Designing a nanobody against a Campylobacterales iron-sulfur protein

The target, an [Fe-S] cluster-containing protein from Campylobacterales, or possibly one domain of it: MLKEDGFSYCFDPQKCQSCGGKCCTGENGYIWIDEDEMSKLSRYLDLDIANFKSIFTYQVGVRFSLKEKEYNGGFACVFFNEKDLNCGIYEYRPKQCKTFPFWNYFKKNYNELEKECIGVKQL

The starting binder, a 117-residue nanobody: QVQLVESGGGLVQAGGSLRLSCAASGITLSDYSAAWYRQDPGKQRALVARIFSFGTPFYDDSVKGRFTISRDNAKNTVHLQMNSLKPEDTAVYYCNAFDPRTQTNYWGQGTQVTVSS

Structure prediction before any mutation:
């Protein structure tokens, strides 16, 4: 069980094995990725940065978000592995995905988090 | 031992179709980035199409709408369906598998595609 200071809940990452990738699917939203993260991920995937940005991202103002794809009548992250039902770039996830489920928003909205993540438990 | 074996090349008239196949052994191809490259005499290999392990395809602009890359996980193969072929599509086509974790490339021996007018 993982804990973070300032949060009233803990997280069991072993539950992700039975989750089916809920954090990579469902509601639309931005998945922010910065230049350093794009540089590392593009090298990992054997792409130049221009092709990486074109294939996997779109620009929102000065920031970049990962694209989405259709999945089961809804949406999934472009990197969602539909075969294994997990993140296809796990080691290179943006900070936003690496810090989930410990977002400040969920400190006051635990009920929403509990519906999205089977691995959380209130302390 | 990793092996990639291409098949399906040959001579075809312009406007025709070919389906290239690449059979893999020694790896589970669905865990890899699979691709087709082409090589013209005296030039470096150029990417034609790629399908990432998470399912997303990528195509060179010159083949979009005409070529389709796909995977058959049960047979451990990757395919390139080549429609509306043009004489400029004439080249040796190579199957490639890329492991991002080790940065390793595996290559097939190539298959000749010749498109006559």
């Amino acid at each position: 069980m993982l804990k973070e200071d300032g949060f009233s809940y803990c997280f069991d990452p072993q539950k992700c094995q039975s989750c089916g990738g809920k954090c990579c699917t469902g509601e639309n939203g931005y998945i922010w990725i910065d230049e350093d993260e794009m540089s590392k991920l593009s090298r990992y995937l054997d792409l130049d940065i221009a092709n990486f940005k074109s294939i996997f991202t779109y620009q929102v103002g000065v920031r970049f978000s990962l694209k989405e794809k259709e999945y089961n009548g809804g949406f999934a992250c472009v990197f969602f592995n539909e075969k294994d039902l997990n993140c296809g770039i796990y080691e290179y996830r943006p900070k936003q995905c690496k810090t989930f489920p410990f977002w400040n928003y969920f400190k006051k909205n635990y009920n929403e988090l509990e519906k999205e993540c089977i691995g959380v438990k209130q302390l | 031992q990793v092996q990639l074996v291409e098949s399906g090349g040959g001579l075809v008239q312009a406007g025709g179709s070919l389906r290239l196949s690449c059979a893999a052994s020694g790896i589970t191809l669905s865990d890899y980035s699979a691709a087709w490259y082409r090589q013209d005499p005296g030039k470096q290999r150029a990417l034609v199409a790629r399908i990432f392990s998470f399912g997303t395809p990528f195509y060179d602009d010159s083949v979009k709408g005409r070529f389709t890359i796909s995977r058959d996980n049960a047979k451990n193969t990757v395919h390139l369906q080549m429609n509306s072929l043009k004489p400029e599509d004439t080249a040796v086509y190579y199957c490639n598998a890329f492991d991002p974790r080790t940065q390793t490339n595996y290559w097939g021996q190539g298959t000749q595609v010749t498109v006559s007018s």

The site on the target includes the helical residues Arg43, Tyr44, Leu45, Ile55 and Phe56, the strand residue Lys69, and loops bearing Asp46, Leu47, Val78 to Asn81, Lys83, Asp84, Gly88 and Ile89. The nanobody meets it with all three binding loops, CDR1, CDR2 and CDR3. Numbering is sequential along each chain, and residues belong to the binder unless assigned to the target.

Every structure and binding effect here is computed, not measured. Each mutant is built from and compared with the working design, the best so far, which at first is the starting binder.

1. Imagine a mutant that differs from the working design only by Phe52 to Tyr and Phe58 to Ala, both in CDR2. How does its affinity compare? It is predicted to be comparable, and the working design stays. Phe52 lies against target Leu45, Leu47 and Phe56; tyrosine gives up Leu47 but hydrogen-bonds to the Leu45 backbone. Ala58 only grazes target Ile55, where the ring used to rest. Gains and losses may roughly cancel.

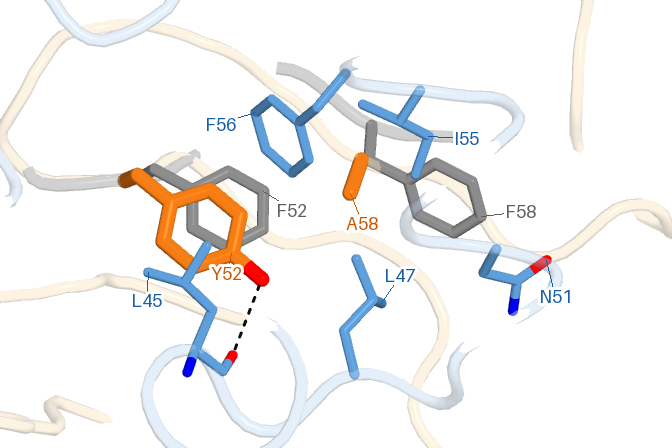
Phe52 to Tyr and Phe58 to Ala near target Leu45, Leu47, Ile55 and Phe56, with old side chains gray, new ones orange and target residues blue. In every panel, a dashed line is a polar contact in that particular model; the text counts only contacts that most of the models share.

2. Which way does affinity move with Phe54 to Tyr in CDR2 and Phe98 to Trp in CDR3? Sharply downward, by prediction. Phe54 nestles among target Phe56, Phe79, Asn81 and Gly88, while Phe98 covers target Leu45 and Asp46. Either spot may lack room for a larger side chain, but the mutant has no reliable modelled placement to confirm this.

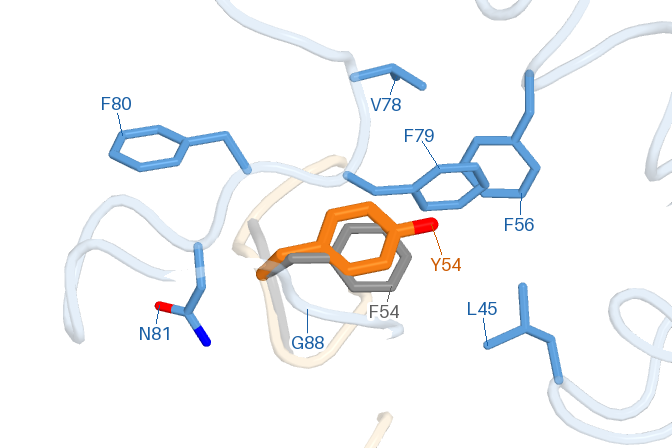
Phe54 to Tyr near target Phe56, Phe79 and Asn81, with the mutant overlaid on the working design's pose.

3. Does a mutant with Phe54 to Leu and Thr56 to Val, both in CDR2, outperform the working design? No, it is predicted to do far worse, and its position on the target is uncertain. Leucine is still hydrophobic but lacks a flat ring to set against the target's phenylalanines. Thr56 touches target Phe56 and hydrogen-bonds to the backbone of target Val78, and valine has no hydroxyl for such a bond. Either change could matter.

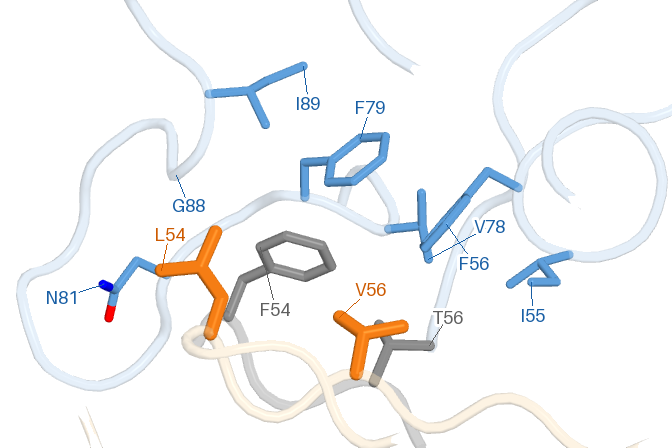
Phe54 to Leu and Thr56 to Val beside target Phe56, Val78 and Phe79.

4. What happens to affinity with Ser30 to Arg in CDR1, plus Arg50 to Tyr and Ser53 to Trp in CDR2? Predicted affinity falls steeply, and no dependable pose emerges. The mutant replaces side chains that hydrogen-bond to the target, Ser30 to Lys83 and Arg50 to the Asp46 backbone. It also puts a bulky ring where Ser53 just brushes target Asn81. The effects cannot be separated.

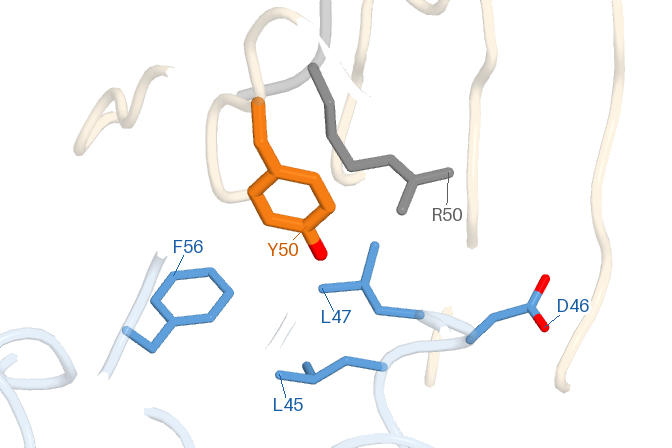
Arg50 to Tyr near target Leu45, Asp46, Leu47 and Phe56.

5. Do Thr56 to Tyr and, in CDR3, Arg101 to Val make the binder stick better? No, predicted binding stays roughly where it was, so neither is kept. Tyr56 trades the hydrogen bond to target Val78 for broader contact across target Ile55, Phe56 and Val78. Position 101 skims target Tyr44 either way. Asp31 loses its salt bridge to target Lys83 and Phe54 its backbone bond to target Lys69, perhaps offsetting the extra packing.

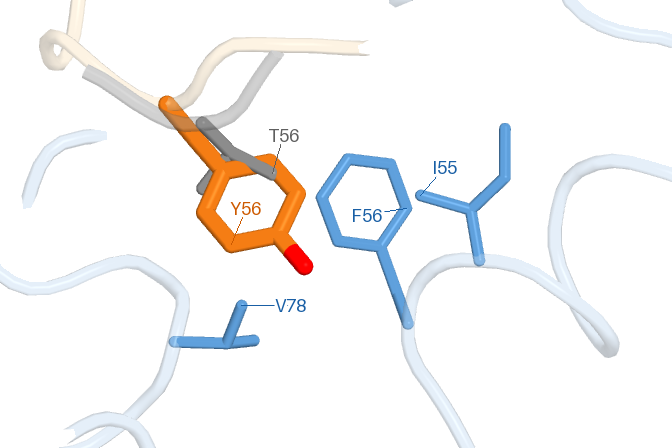
Thr56 to Tyr beside target Ile55, Phe56 and Val78.

6. How would you rate Phe98 to Leu with Pro100 to Val, both in CDR3? Very harmful, the prediction suggests, and the complex cannot be modelled with confidence. Leucine offers less surface to target Leu45 and Asp46. Pro100 rests on target Tyr44, and since proline restricts the backbone, replacing it may also loosen the loop.

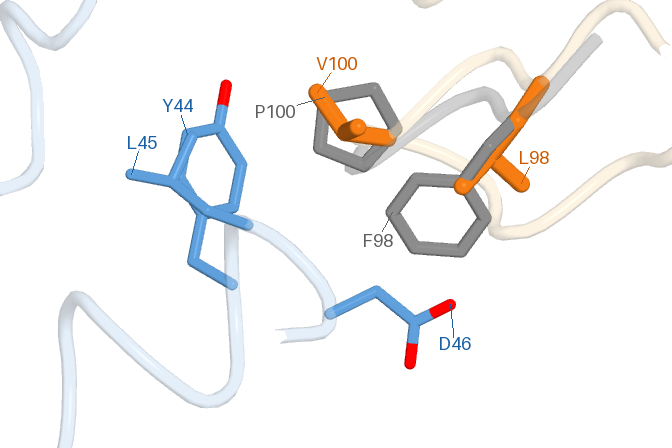
Phe98 to Leu and Pro100 to Val near target Tyr44, Leu45 and Asp46.

7. Suppose the only differences are Phe52 to Glu and Phe98 to Gly. How does affinity compare? It is expected to be much lower. No trustworthy pose is available, but chemistry suggests why: glutamate brings a charge to the greasy patch of target Leu45, Leu47 and Phe56, and glycine leaves no side chain to cover target Leu45 and Asp46.

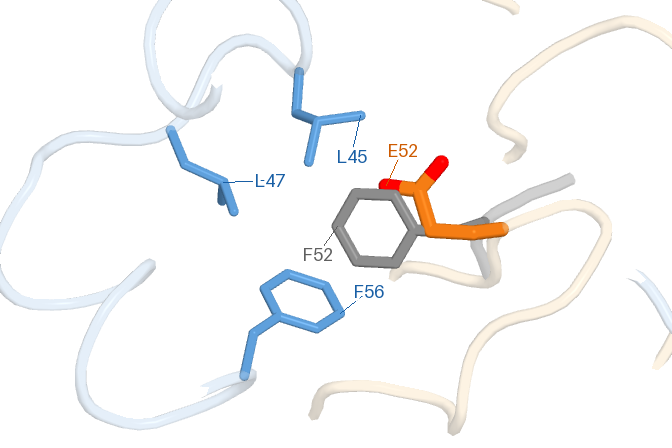
Phe52 to Glu near target Leu45, Leu47 and Phe56, with the mutant overlaid on the working design's pose.

8. Where does affinity go with Phe54 to Asn and Thr56 to Phe? A long way down in the prediction, with the binding geometry unresolved. Tyrosine was tolerated at 56 in mutant 5, so a ring there is the less likely cause. Suspicion falls on the small, polar asparagine, a poor substitute for a ring lying against target Phe56 and Phe79.

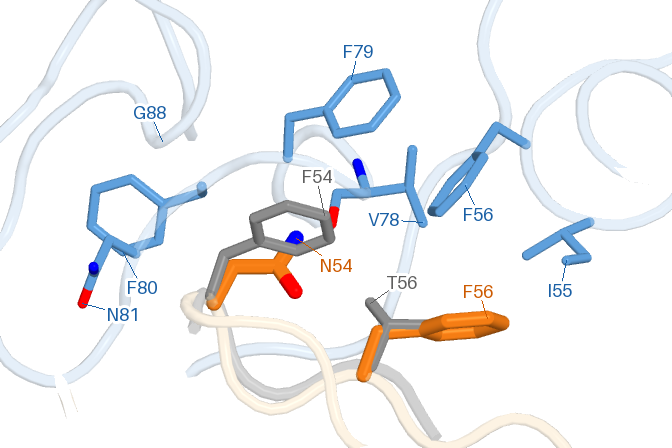
Phe54 to Asn and Thr56 to Phe near target Ile55, Phe56 and Phe79, with the mutant overlaid on the working design's pose.

9. Is it fair to say that Ser30 to Tyr with Phe98 to Arg beats the working design? No, the mutant is predicted to underperform. Tyr30 still touches target Lys83 but loses serine's hydrogen bond. Arg98 forms a salt bridge with target Asp46 yet leaves target Leu45, and Gln103 loses its bond to the backbone of target Tyr44. The new charge pair apparently does not repay these losses.

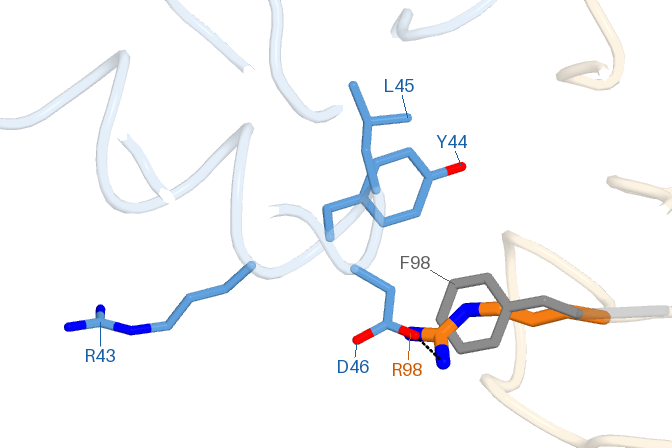
Phe98 to Arg near target Tyr44, Leu45 and Asp46.

10. What becomes of affinity when Phe58 to Thr and, in CDR3, Asn105 to His are introduced? Predicted affinity rises, and this mutant becomes the working design. Threonine keeps the contact with target Ile55 despite its smaller size. Asn105 had no lasting contact, whereas histidine hydrogen-bonds to target Asp46. Arg50 adds a bond to the backbone of target Leu45, although Ser30 loses its bond to target Lys83. The added polar contacts are a plausible explanation, but neither change is tested alone.

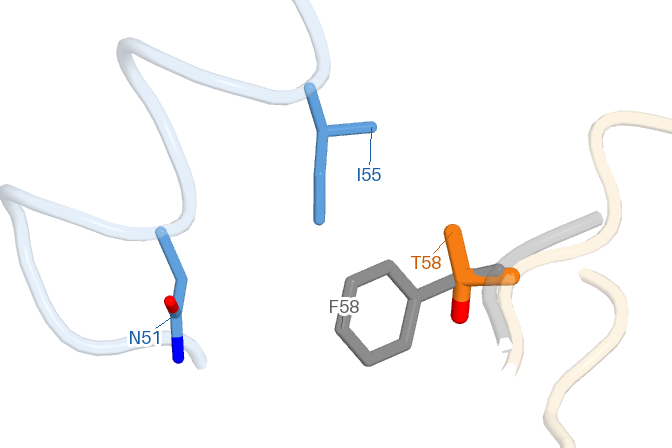
Phe58 to Thr beside target Asn51 and Ile55.

11. Does the binder hold on better with Arg50 to Tyr and Phe98 to Leu? No, computed binding is far worse, and no convincing pose is found. Arg50 now bonds to the backbone of target Leu45 and Asp46, and tyrosine cannot match its flexible array of hydrogen-bond donors. Leucine removes the ring covering those same residues, so both changes may weaken one region.

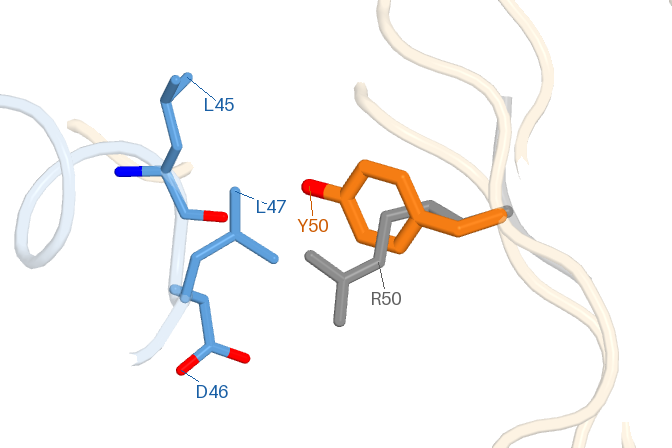
Arg50 to Tyr near target Leu45, Asp46 and Leu47, with the mutant overlaid on the working design's pose.

12. How do Phe98 to Trp and Pro100 to Arg rate as changes? Strongly harmful, in all likelihood, going by the prediction. Trp98 touches target Asp46 but no longer Leu45, and Gln103 loses its backbone bond to target Tyr44. Yet Arg100 keeps proline's contact with that tyrosine and adds a hydrogen bond, while Arg50 gains a salt bridge to target Asp46. The contacts alone do not explain so large a drop.

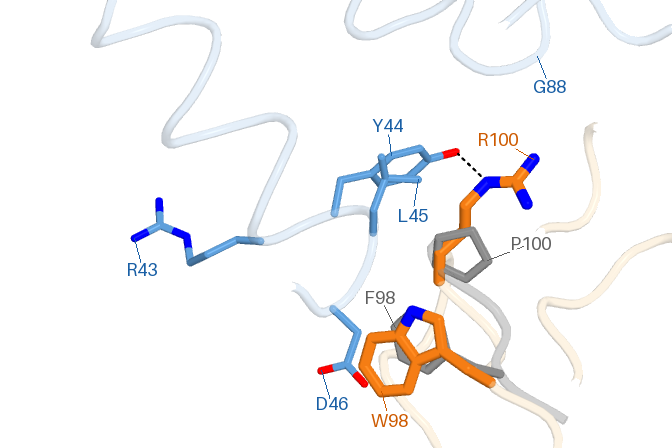
Phe98 to Trp and Pro100 to Arg near target Tyr44, Leu45 and Asp46.

13. Picture a mutant with Ser30 to Arg and Tyr32 to Lys in CDR1, and Pro57 to Glu in CDR2. How does its affinity compare? It is predicted to be higher, and all three changes join the working design. Ser30 rested on target Lys83; arginine instead forms a salt bridge with target Asp84, which no longer has the like-charged Asp31 close by. Ser53 gains a backbone bond to target Asn81 and Gln103 bonds to the backbone of target Arg43, while Phe54 loses its bond to target Lys69. Better charge matching may explain the gain. Positions 32 and 57 make no persistent contact before or after, but could act indirectly.

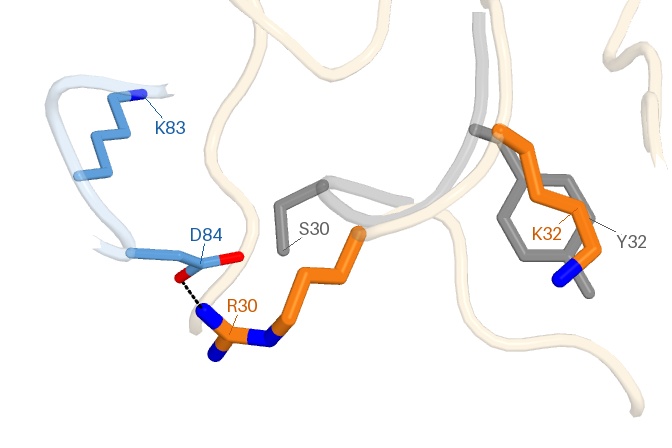
Ser30 to Arg and Tyr32 to Lys near target Lys83 and Asp84.

14. In which direction do Phe54 to Leu, Thr58 to Val and Pro100 to Phe move affinity? Steeply downward, as modelled, with no credible placement on the target. Valine looks a mild substitute beside target Ile55. More suspect are the loss of the ring at 54, which now also reaches target Leu45, and the added bulk against target Tyr44.

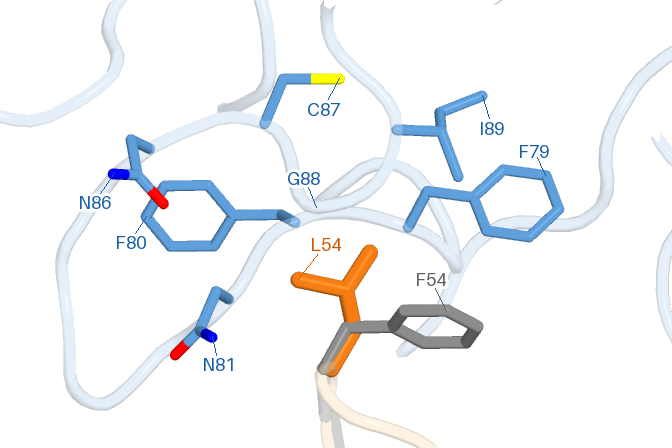
Phe54 to Leu near target Phe79, Asn81 and Gly88, with the mutant overlaid on the working design's pose.

15. Would Ser53 to Asn with Phe54 to Leu outperform the working design? No, it is expected to fall far short, and its pose is unclear. Ser53 bonds to target Asn81 through its backbone, which asparagine could in principle also do. Leucine at 54 has now appeared with three different sets of companions, always with a large predicted loss, making it the likelier cause.

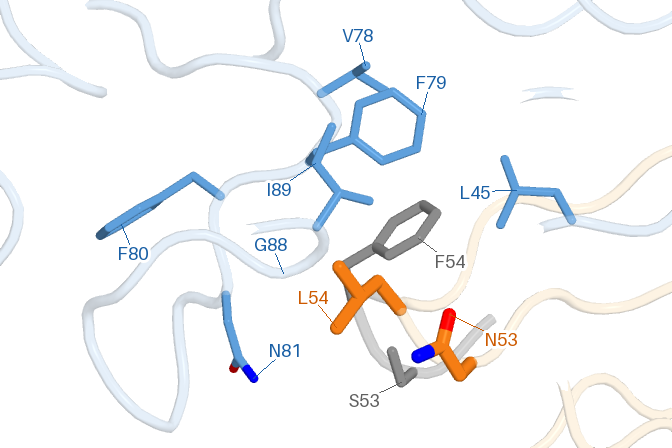
Ser53 to Asn and Phe54 to Leu near target Phe79, Asn81 and Gly88.

16. What happens to affinity with Arg50 to Tyr and Pro100 to Leu? It is predicted to fall heavily. Leu100 still touches target Tyr44, but Tyr50 lies against target Phe56 in place of arginine's bond to the target Asp46 backbone. The binder shifts, bringing its own framework Leu47 against the target's Leu47 and Asn51. Arg30 loses target Asp84, Phe52 loses target Leu47 and Ser53 loses target Asn81, apparently a poor exchange.

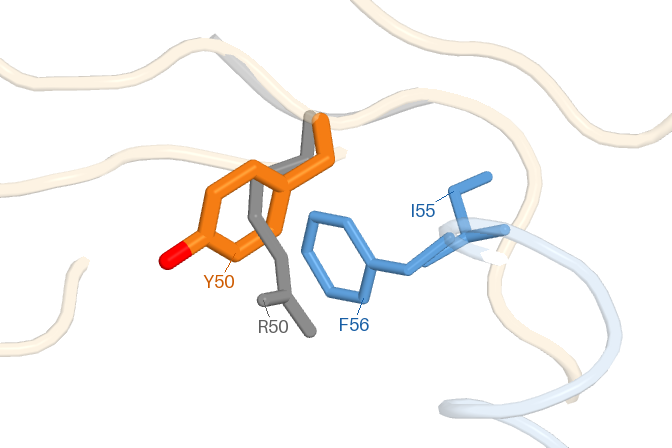
Arg50 to Tyr near target Ile55 and Phe56, with the working design overlaid on the mutant's pose.

17. Do Ser53 to Ala, Phe54 to Ile and Phe98 to Tyr tighten binding? No, they make predicted binding worse. Ala53 loses the link to target Asn81, and of Phe54's broad set of target neighbors, isoleucine retains only Phe79. Tyr98 keeps target Asp46, regains target Leu45 and bonds to the backbone of target Tyr44, but Gln103 loses its bonds to that stretch. The reduced packing at 54 probably contributes.

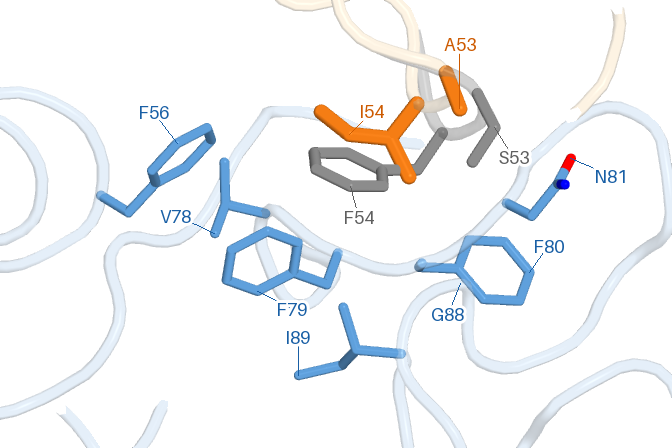
Ser53 to Ala and Phe54 to Ile near target Phe56, Phe79 and Asn81.

18. How would you judge Ser33 to Ala and Ala34 to Leu in CDR1, together with Thr56 to Val? Most likely neutral, according to the prediction, so the working design stands. Positions 33 and 34 have no regular contact with the target in either form. Thr56 by now only leans on target Phe56, and the similarly shaped valine does the same. This tolerance also points to Leu54 as the trouble in mutant 3.

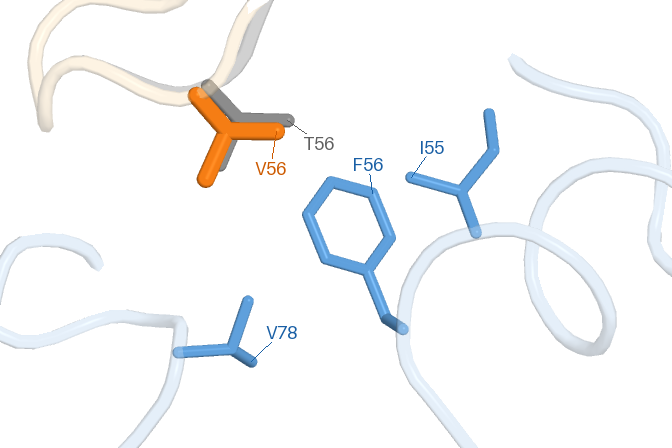
Thr56 to Val beside target Ile55, Phe56 and Val78.

19. Imagine changing Arg50 to Trp and Thr56 to Ser. How does affinity compare? It is predicted to be lower. Trp50 settles against target Leu47 and Phe56 in place of the bond to the target Asp46 backbone. Ser56 leaves target Phe56 and hydrogen-bonds to target Lys69 and the Val78 backbone. The binder slides, bringing its framework toward target Asn51, while Arg30 loses its salt bridge and Phe52 loses target Leu45 and Leu47. As in mutant 16, a ring at 50 may favor a different, less productive pose.

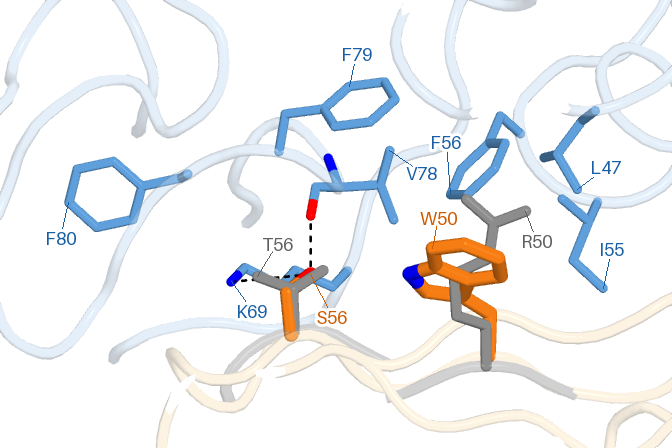
Arg50 to Trp and Thr56 to Ser near target Leu47, Phe56, Lys69 and Val78, with the working design overlaid on the mutant's pose.

The best design overall is mutant 13, carrying Ser30 to Arg, Tyr32 to Lys, Pro57 to Glu, Phe58 to Thr and Asn105 to His. It is predicted to bind far better than the starting binder, though its modelled interface is only moderately certain.

Its sequence: QVQLVESGGGLVQAGGSLRLSCAASGITLRDKSAAWYRQDPGKQRALVARIFSFGTETYDDSVKGRFTISRDNAKNTVHLQMNSLKPEDTAVYYCNAFDPRTQTHYWGQGTQVTVSS

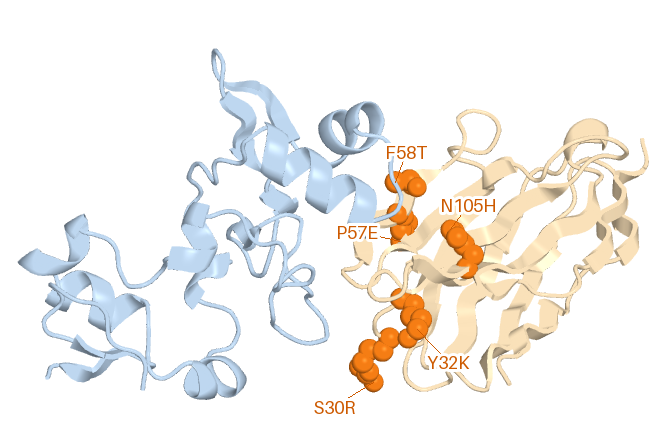
The final complex, with the target pale blue, the binder pale orange and side chains that differ from the start shown as orange spheres.

So what does this target want? The predictions favor a hydrophobic CDR2 core with polar contacts around it, though changes always come in groups, so each preference is an inference. Phe54 has the broadest reach, spanning target Leu45, Phe56, Phe79, Asn81 and Gly88, and every mutant replacing it fares worse. Position 52 suits an aromatic ring, phenylalanine or tyrosine, against target Leu45 and Phe56. In CDR3, the predictions favor keeping Phe98 by target Asp46 and Pro100 on target Tyr44.

Around that core, they favor Arg50 and Gln103 bonding to the target's backbone at Asp46, Arg43 and Tyr44, and a small Ser53 beside target Asn81. The improved designs add partners for the target's acids, His105 for Asp46 and Arg30 for Asp84. Position 56 is more forgiving, accepting threonine, valine or tyrosine, and 58 does not appear to need a ring.

The predictions argue against rings at 50, a negative charge at 52, any of the tested substitutes at 54, 98 or 100, and new contacts that come at the cost of the existing packing and pose.